# A nanobody against a Pseudomonas DUF2158 protein

A phenylalanine just after a pair of glycines stood out at this site, its ring lying against the second binding loop (CDR2) of the starting nanobody. The target was a DUF2158 domain-containing protein from Pseudomonas, possibly represented here by a single domain.

Target sequence: MAEFLEGQVVRLKSGGPDMVIYDQGPIEVGGFVIGTTVKRGTLNHDIVLCEWMDGAKRVRDKFKKSVLVHLEQ

Starting nanobody (VHH): QVQLQESGGGLVAAGGSLRLSCAASGNIDDIDITGWYRQAPGKERELVASINSNGDTGYADSVKGRFTISRDNAKNTVYLAMASLKPEDTAVYYCAANLPFSESGSGYSPGDYKYWGQGTQVTVSS

A model of the two together, with the target as the first chain:
Amino acid sequence: MAEFLEGQVVRLKSGGPDMVIYDQGPIEVGGFVIGTTVKRGTLNHDIVLCEWMDGAKRVRDKFKKSVLVHLEQ
Amino acid sequence: QVQLQESGGGLVAAGGSLRLSCAASGNIDDIDITGWYRQAPGKERELVASINSNGDTGYADSVKGRFTISRDNAKNTVYLAMASLKPEDTAVYYCAANLPFSESGSGYSPGDYKYWGQGTQVTVSS
Repeated sequence: MAEFLEGQVVRLKSGGPDMVIYDQGPIEVGGFVIGTTVKRGTLNHDIVLCEWMDGAKRVRDKFKKSVLVHLEQ
Repeated sequence: QVQLQESGGGLVAAGGSLRLSCAASGNIDDIDITGWYRQAPGKERELVASINSNGDTGYADSVKGRFTISRDNAKNTVYLAMASLKPEDTAVYYCAANLPFSESGSGYSPGDYKYWGQGTQVTVSS
């Protein structure tokens, strides 16, 4: 029942950097464009977009909620 | 992690047919999109066909009507059936796949294909 909301600080259960949830979802996945063909993806309610710093570089990636923990817990 | 292995390349006469296979292993239930790219000598790599988890397919204009992408979920394999082959189809063909998410926390640009095969050579003789 843990909610993962924009602005919360999280990290992977396996360890790694502290990350901020940048987009709480749902996230569109599976869309593509090739030639004149455009296909919309489907919304995934189980993933969020997180952001963190790698040195001076801002890095973003999508993560399953099931592999994240809140730092404020 | 996803591992991809292409097979089915070879030499074929113009007008002939060939079927490429892309066998996937690892976290394959999470694959979002699988695509076939090709790269001819001296040219940029180009996307020629894609299939997503919903079964939607798409093709580059240069292969539309001649190439068919399909998936066999029981074998975890994506196929590229190529018909009416032309010498300009000669290239190394690569299978590529993406997931909707990262399990390891590696950063990447949105839209990039994360996993790639080693490539299989297709040569079409006149």

All structures and binding effects here were model predictions, and experiments might show something different. Numbering is sequential along each chain and follows no antibody scheme; residues belong to the binder unless identified as the target's.

At the start, Ser50, Asn52 and Asp56 of CDR2 surrounded target Phe32. Asp32 and Asn52 hydrogen-bonded to the backbone of target Gly30, and Asp30 of CDR1 formed a salt bridge with target Lys64. Framework residues reached target Ile34 and Thr36, while Phe101 of CDR3 rested against target Lys62. Each candidate was built from the best design so far, called the reference, and compared with it.

## CDR1 and CDR2 around target Phe32

The first candidate combined Asp32Leu in CDR1 with Ser50Thr in CDR2, and predicted affinity was essentially unchanged. Leucine traded the hydrogen bond to target Gly30 for nonpolar contact with target Val29, and threonine stayed against target Phe32. Ile33 also shifted from target Gly30 to that ring. Gains and losses may have cancelled, and the starting design remained the reference.

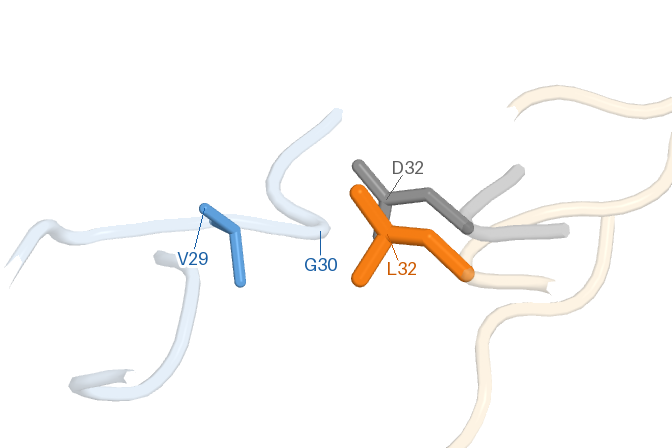
Asp32Leu beside target Val29 and Gly30, with the old side chain in gray, the new one in orange and target residues in blue. Only one of the repeated predictions is pictured each time, with dashes for its possible hydrogen bonds; the description keeps to bonds found in a majority of the models.

Tyr59Glu, in CDR2, gave a better predicted binder. Tyrosine had grazed target Ile34 and Thr37, and glutamate grazed only the former, so the contacts did not explain the gain. Glu59 was carried into the new reference.

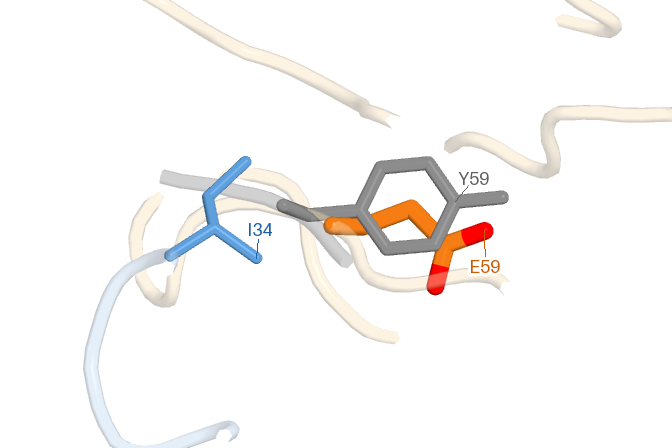
Tyr59Glu near target Ile34.

## The loops facing target Val29, Phe32 and Lys62

Asp56Trp and Glu59Met in CDR2, with Pro100Leu and Ser102Trp in CDR3, lowered predicted affinity sharply. In the reference, Asp56 lay against target Phe32 and Lys39, and Pro100 against target Val29 and Ile47; the other two positions made only light contact. The candidate could not be placed reliably on the target. Added bulk or lost negative charge might have been responsible, but no replacement was isolated.

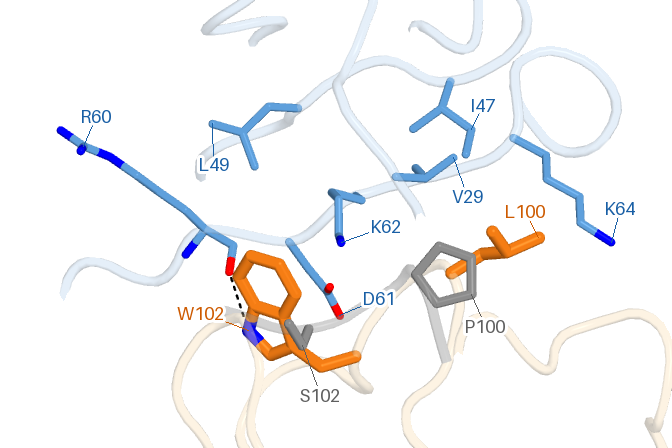
Pro100Leu and Ser102Trp among target residues including Val29, Ile47, Asp61 and Lys62.

A candidate carrying Ile33Thr, Asn54Asp, Asn98Asp and Pro110Ala underperformed in silico. Ile33 had contacted target Gly30 and Asn54 had hydrogen-bonded to target Thr42, whereas the two CDR3 positions had little or no contact. The new binding geometry was uncertain, leaving the cause unresolved.

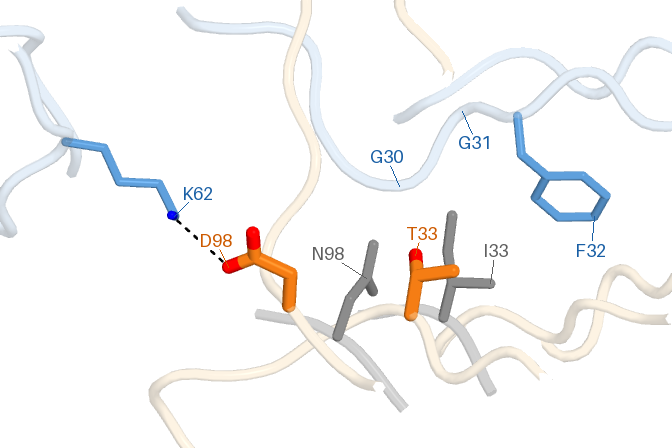
Ile33Thr and Asn98Asp with target Gly30, Gly31, Phe32 and Lys62.

Asn52Tyr and Gly58Val, both in CDR2, were together expected to reduce affinity greatly. Asn52 had fitted against target Gly30 and Phe32 while hydrogen-bonding to the glycine's backbone, and Gly58 had skimmed target Phe32, Ile34 and Thr37. No dependable complex emerged. Both replacements enlarged residues close to the target, making crowding a plausible cause.

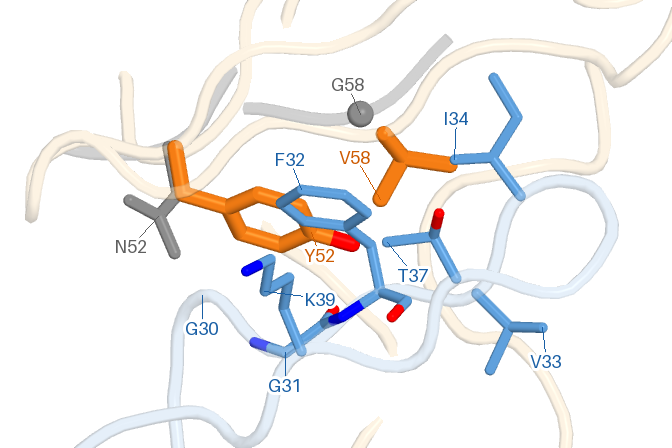
Asn52Tyr and Gly58Val laid onto the reference pose, near target Gly30, Phe32, Ile34 and Thr37.

With Asp32Pro in CDR1 and Phe101Asp, Ser102Gly and Tyr108Arg in CDR3, predicted affinity was lower. Phe101 had the firmest contacts of these positions, lying against target Lys62 and Lys64. Aspartate might seem a natural partner for lysines, but it cannot cover their hydrocarbon stems as a ring can. With several replacements and no trustworthy pose, that explanation stayed tentative.

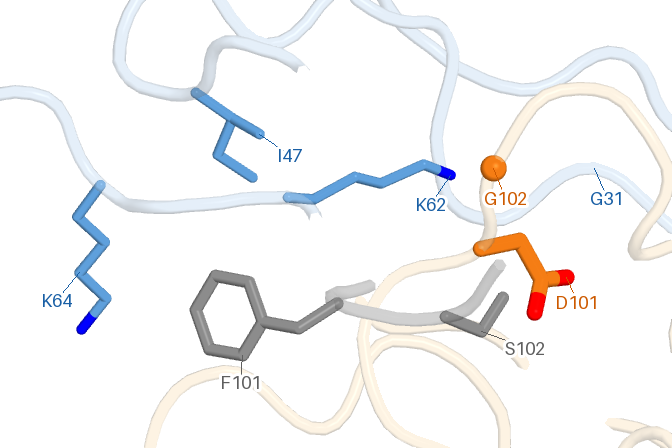
Phe101Asp and Ser102Gly laid onto the reference pose, with target Gly31, Ile47, Lys62 and Lys64.

Phe101Ile alone made a poorer predicted binder. The ring that had rested on target Lys62 and Lys64 became a shorter, branched side chain, and the pose became uncertain. Hydrophobicity by itself appeared insufficient here; the reach or flat face of phenylalanine probably mattered.

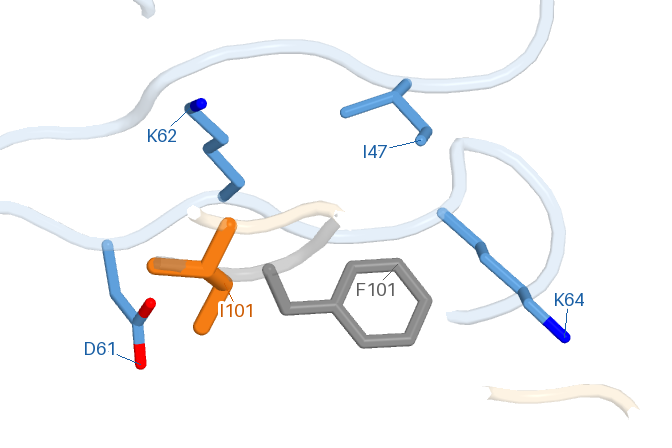
Phe101Ile superimposed on the reference pose beside target Ile47, Asp61, Lys62 and Lys64.

Gly58Leu, also made alone, underperformed badly in silico. Glycine had sat at the edge of contact with target Phe32, Ile34 and Thr37, and with leucine no convincing pose remained. The light contact may have reflected a close approach that left no room for a large side chain, which would also fit the earlier candidate containing Gly58Val.

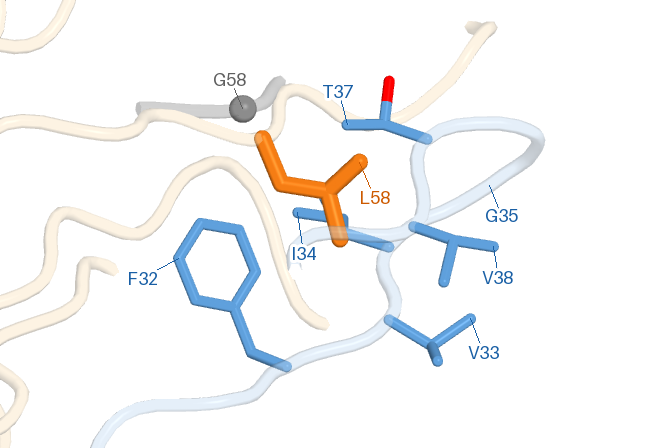
Gly58Leu laid onto the reference pose, near target Phe32, Ile34, Gly35 and Thr37.

Ser50Tyr in CDR2, joined by Pro100Met, Phe101Asp and Glu103Trp in CDR3, produced a much poorer predicted binder. These replacements altered the small residue against target Phe32, the proline against target Val29 and Ile47, the ring against the target lysines, and a marginal contact with target Asp61. Without a reliable pose, their effects could not be separated. The reference still carried only Tyr59Glu.

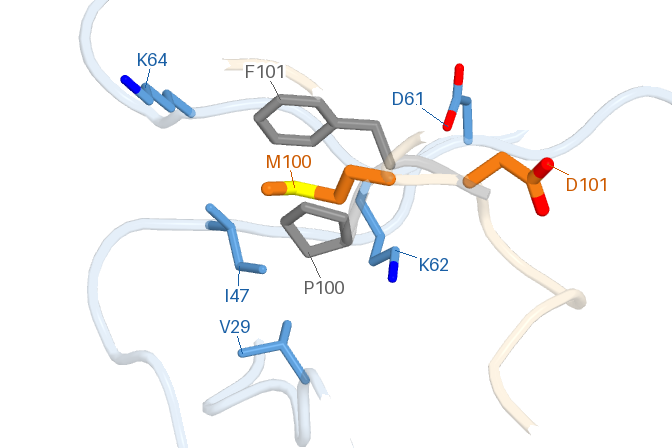
Phe101Asp and Pro100Met with target Val29, Ile47, Asp61, Lys62 and Lys64.

## The middle of CDR3 and the edges of CDR2

The CDR3 combination Pro100Lys, Ser102Ala, Gly105Pro and Tyr108Asp outperformed the reference in silico. Gly105 had made no lasting contact, but proline settled against target Leu12, Pro17, Trp52 and Phe63, a hydrophobic patch suited to its nonpolar ring. Where Ser102 had only brushed target Lys62, alanine formed a backbone-to-backbone hydrogen bond with it and lay against target Asp61 and Phe63.

Lys100 held target Val29 and Ile47 more loosely than proline had, and position 108 still lacked a steady partner. The new contacts suggested positions 102 and 105 as the source of the gain, although this candidate could not establish that. All four replacements entered the reference.

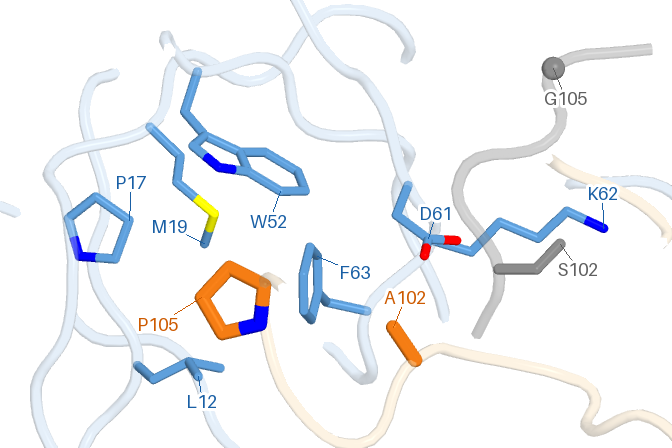
Gly105Pro and Ser102Ala, with the old binder laid onto the new pose, near target Leu12, Pro17, Trp52, Lys62 and Phe63.

Predicted affinity fell steeply with Gly58Lys and Gly107Glu. Both glycines had lain lightly on the target, Gly58 beside target Phe32, Ile34 and Thr37, and Gly107 beside target Trp52 and Val59. The candidate had no well-defined placement. Crowding at position 58 again fitted the result, though Glu107 could have contributed.

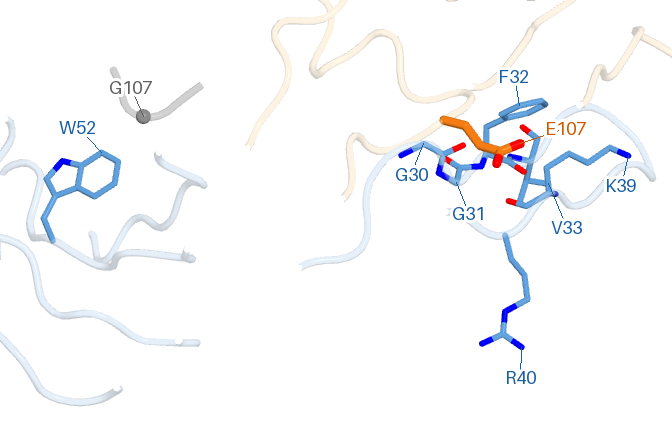
Gly107Glu laid onto the reference pose, with target residues including Phe32, Lys39, Arg40 and Trp52.

Asn54Asp in CDR2 and Ser106Gly in CDR3 were expected to reduce affinity substantially. Asp54 turned a faint contact with target Thr42 into a hydrogen bond, but position 106 lost its slight contact with target Trp52, and Phe101 came away from target Phe63. A glycine next to Pro105 may have loosened the loop, although the pair left this unproven.

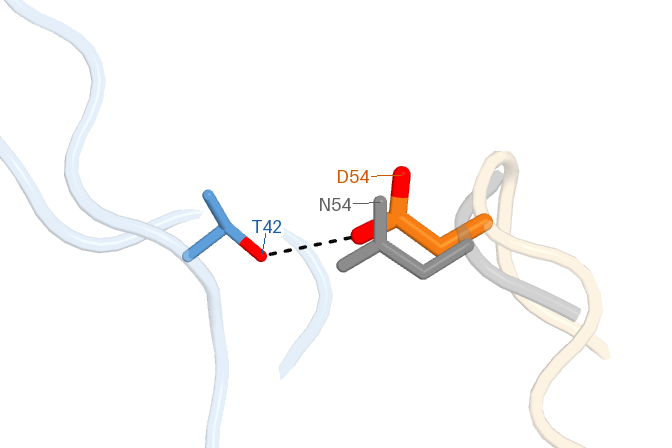
Asn54Asp beside target Thr42.

Pro105Gly, a lone return to the starting residue, lowered predicted affinity. Close packing against target Leu12, Pro17, Trp52 and Phe63 dwindled to glancing contact. This isolated a contribution from proline, probably through filling the patch, stiffening the loop, or both.

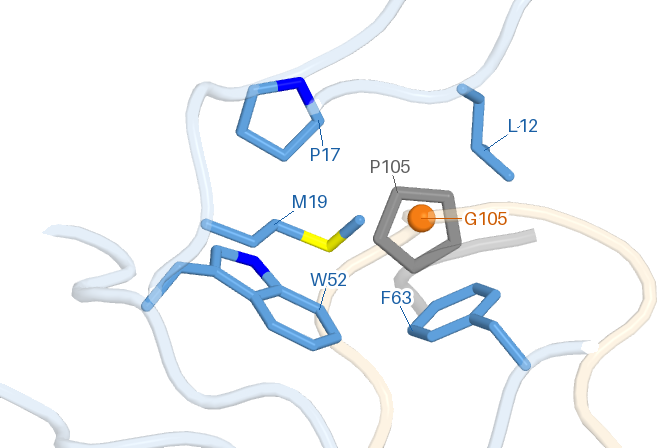
Pro105Gly with target Leu12, Pro17, Met19, Trp52 and Phe63.

Ser50Asp with Gly58Leu made a far poorer predicted binder. Both original residues had bordered target Phe32, and the candidate had no credible pose. A carboxylate against that ring would probably be unfavorable, but Gly58Leu had already caused a large drop alone, so the cost of Asp50 remained unknown.

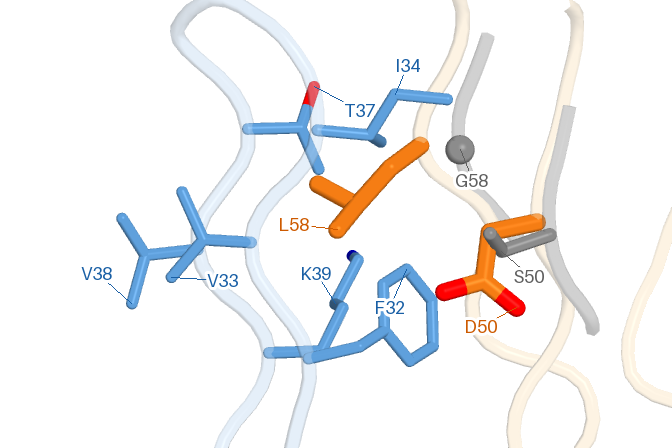
Gly58Leu and Ser50Asp laid onto the reference pose near target Phe32, Ile34, Thr37 and Lys39.

Ser104Phe, in CDR3, left predicted affinity about level. Like serine, phenylalanine only skirted target Leu12 and Phe63. Being near the hydrophobic patch apparently did not let the ring settle into it, and the reference kept Ser104.

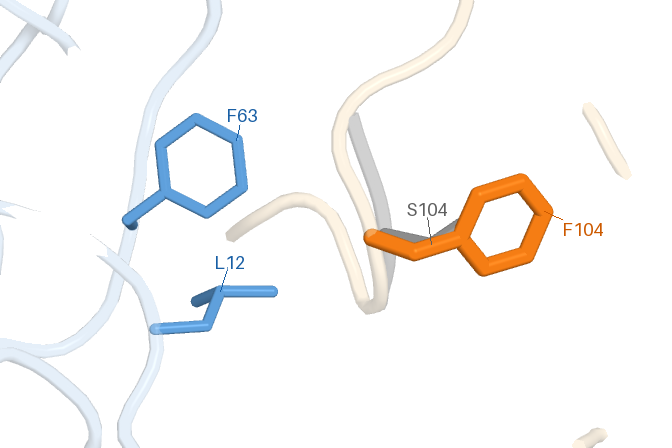
Ser104Phe beside target Leu12 and Phe63.

Glu59Tyr, Ala102Ser and Asp108Tyr, all reversions, were combined with Pro110Ala, and the candidate underperformed in silico. Ser102 kept the backbone bond to target Lys62 and the contact with target Phe63, and it hydrogen-bonded to target Asp61. Positions 108 and 110 had no stable contacts before or after. Tyr59 made only light contact, but nearby in the framework, Ala60 lost its packing with target Ile34 and binder Lys64 lost its hydrogen bond to target Thr37. Glu59 might therefore have helped by positioning its neighbors, though that was not tested separately.

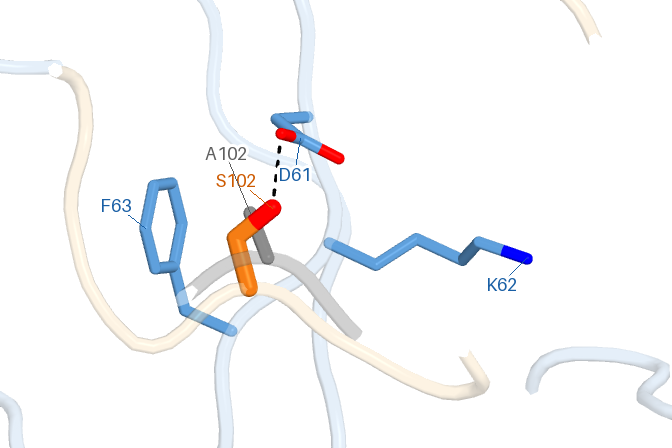
Ala102Ser with target Asp61, Lys62 and Phe63.

## Around target Gly31, Thr42 and Asp61

Ile33Thr paired with Pro105Gly gave much lower predicted affinity. In CDR1, threonine kept the contact with target Gly30 but lost the one with target Phe32. Gly105 made a backbone hydrogen bond to target Trp52 in place of proline's broad packing. The drop exceeded that for Pro105Gly alone, suggesting that isoleucine's nonpolar contact also mattered.

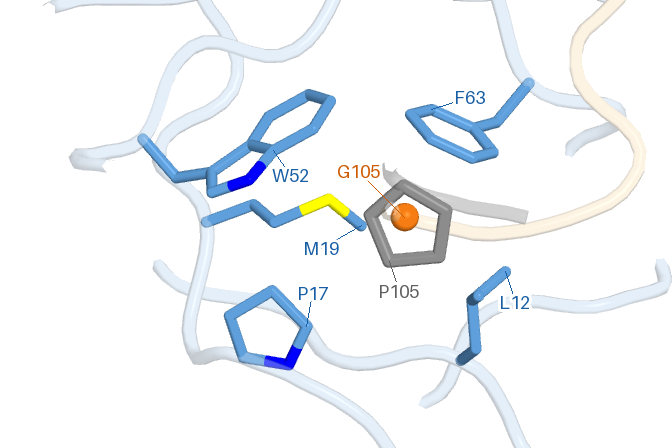
Pro105Gly near target Trp52, with target Leu12, Pro17, Met19 and Phe63 also drawn.

Asn54Asp by itself performed about as well as the reference in silico and was not retained. Amide and carboxylate alike made only slight contact with target Thr42. The earlier large loss with Asn54Asp and Ser106Gly therefore probably came from Ser106Gly, or from the combination.

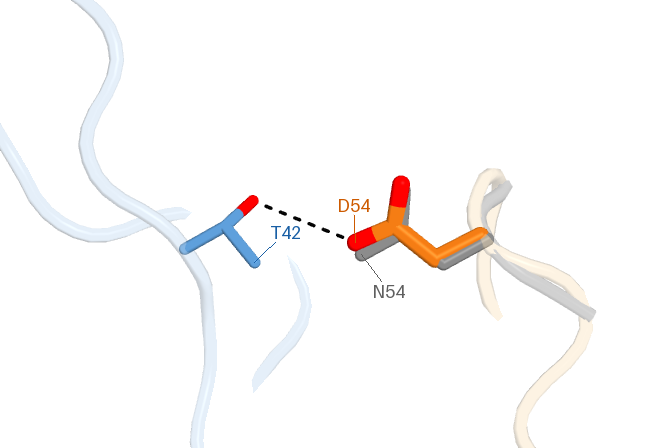
Asn54Asp and the neighboring target Thr42.

Asn98Arg and Pro110Ser, on opposite flanks of CDR3, were expected to enhance affinity. Neither position had held a steady contact in the reference. Arg98 now hydrogen-bonded to the backbone of target Gly31, plausibly because its long side chain could reach a carbonyl that asparagine could not. Ser110 bonded to target Asp61 through both its side chain and its backbone, offering a hydroxyl and an amide hydrogen that proline lacks. Their separate shares were unknown, and both were carried forward.

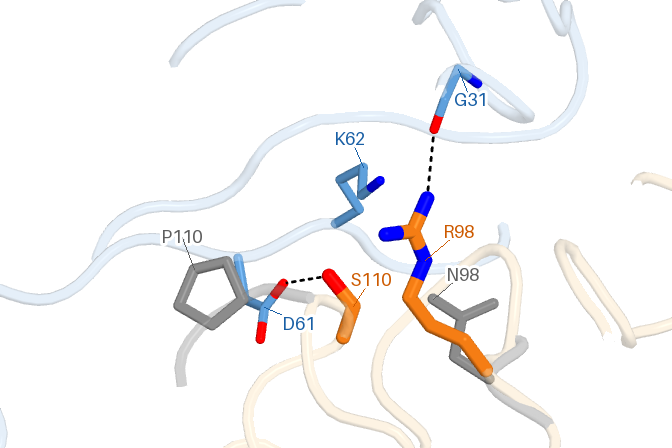
Pro110Ser and Asn98Arg, with the old binder laid onto the new pose, near target Gly31, Asp61 and Lys62.

## The whole interface

That candidate was the best overall, a far better predicted binder than the start, with a confidently modelled interface. It carried Tyr59Glu, Asn98Arg, Pro100Lys, Ser102Ala, Gly105Pro, Tyr108Asp and Pro110Ser.

Final sequence: QVQLQESGGGLVAAGGSLRLSCAASGNIDDIDITGWYRQAPGKERELVASINSNGDTGEADSVKGRFTISRDNAKNTVYLAMASLKPEDTAVYYCAARLKFAESPSGDSSGDYKYWGQGTQVTVSS

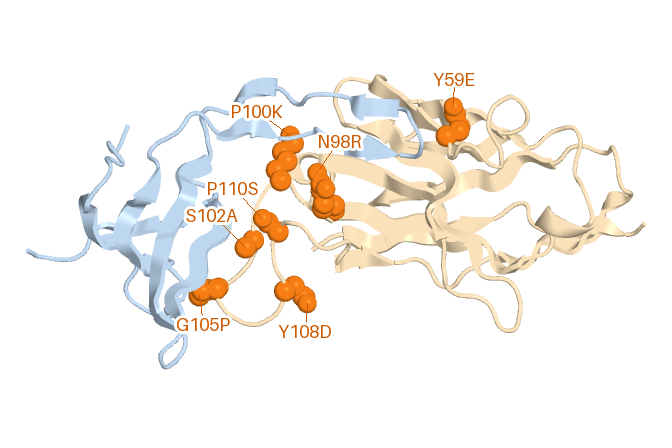
The whole final complex, with the target in pale blue, the binder in pale orange and side chains that differ from the start as orange spheres.

Around target Gly30 to Ile34, the predictions favored keeping the original close fit: nonpolar Ile33, small Ser50, Asn52 bonded to the target backbone, and Asp56 beside target Phe32 and Lys39. They also favored glycine at 58 and, for unclear reasons, glutamate over tyrosine at 59. Asp30 retained its salt bridge with target Lys64.

In CDR3, they favored an aromatic ring at 101 against target Lys62 and Lys64, and proline at 105 on the hydrophobic patch around target Trp52 and Phe63, both supported by single replacements. With evidence only from combinations, they favored a small residue at 102 pairing with the target backbone, a long hydrogen-bond donor at 98, and serine at 110 facing target Asp61.

The predictions argued against bulk at 58, removing the ring at 101 and glycine at 105, and less directly against threonine at 33 and glycine at 106. An extra ring at 104 or a negative charge at 54 brought no clear predicted benefit.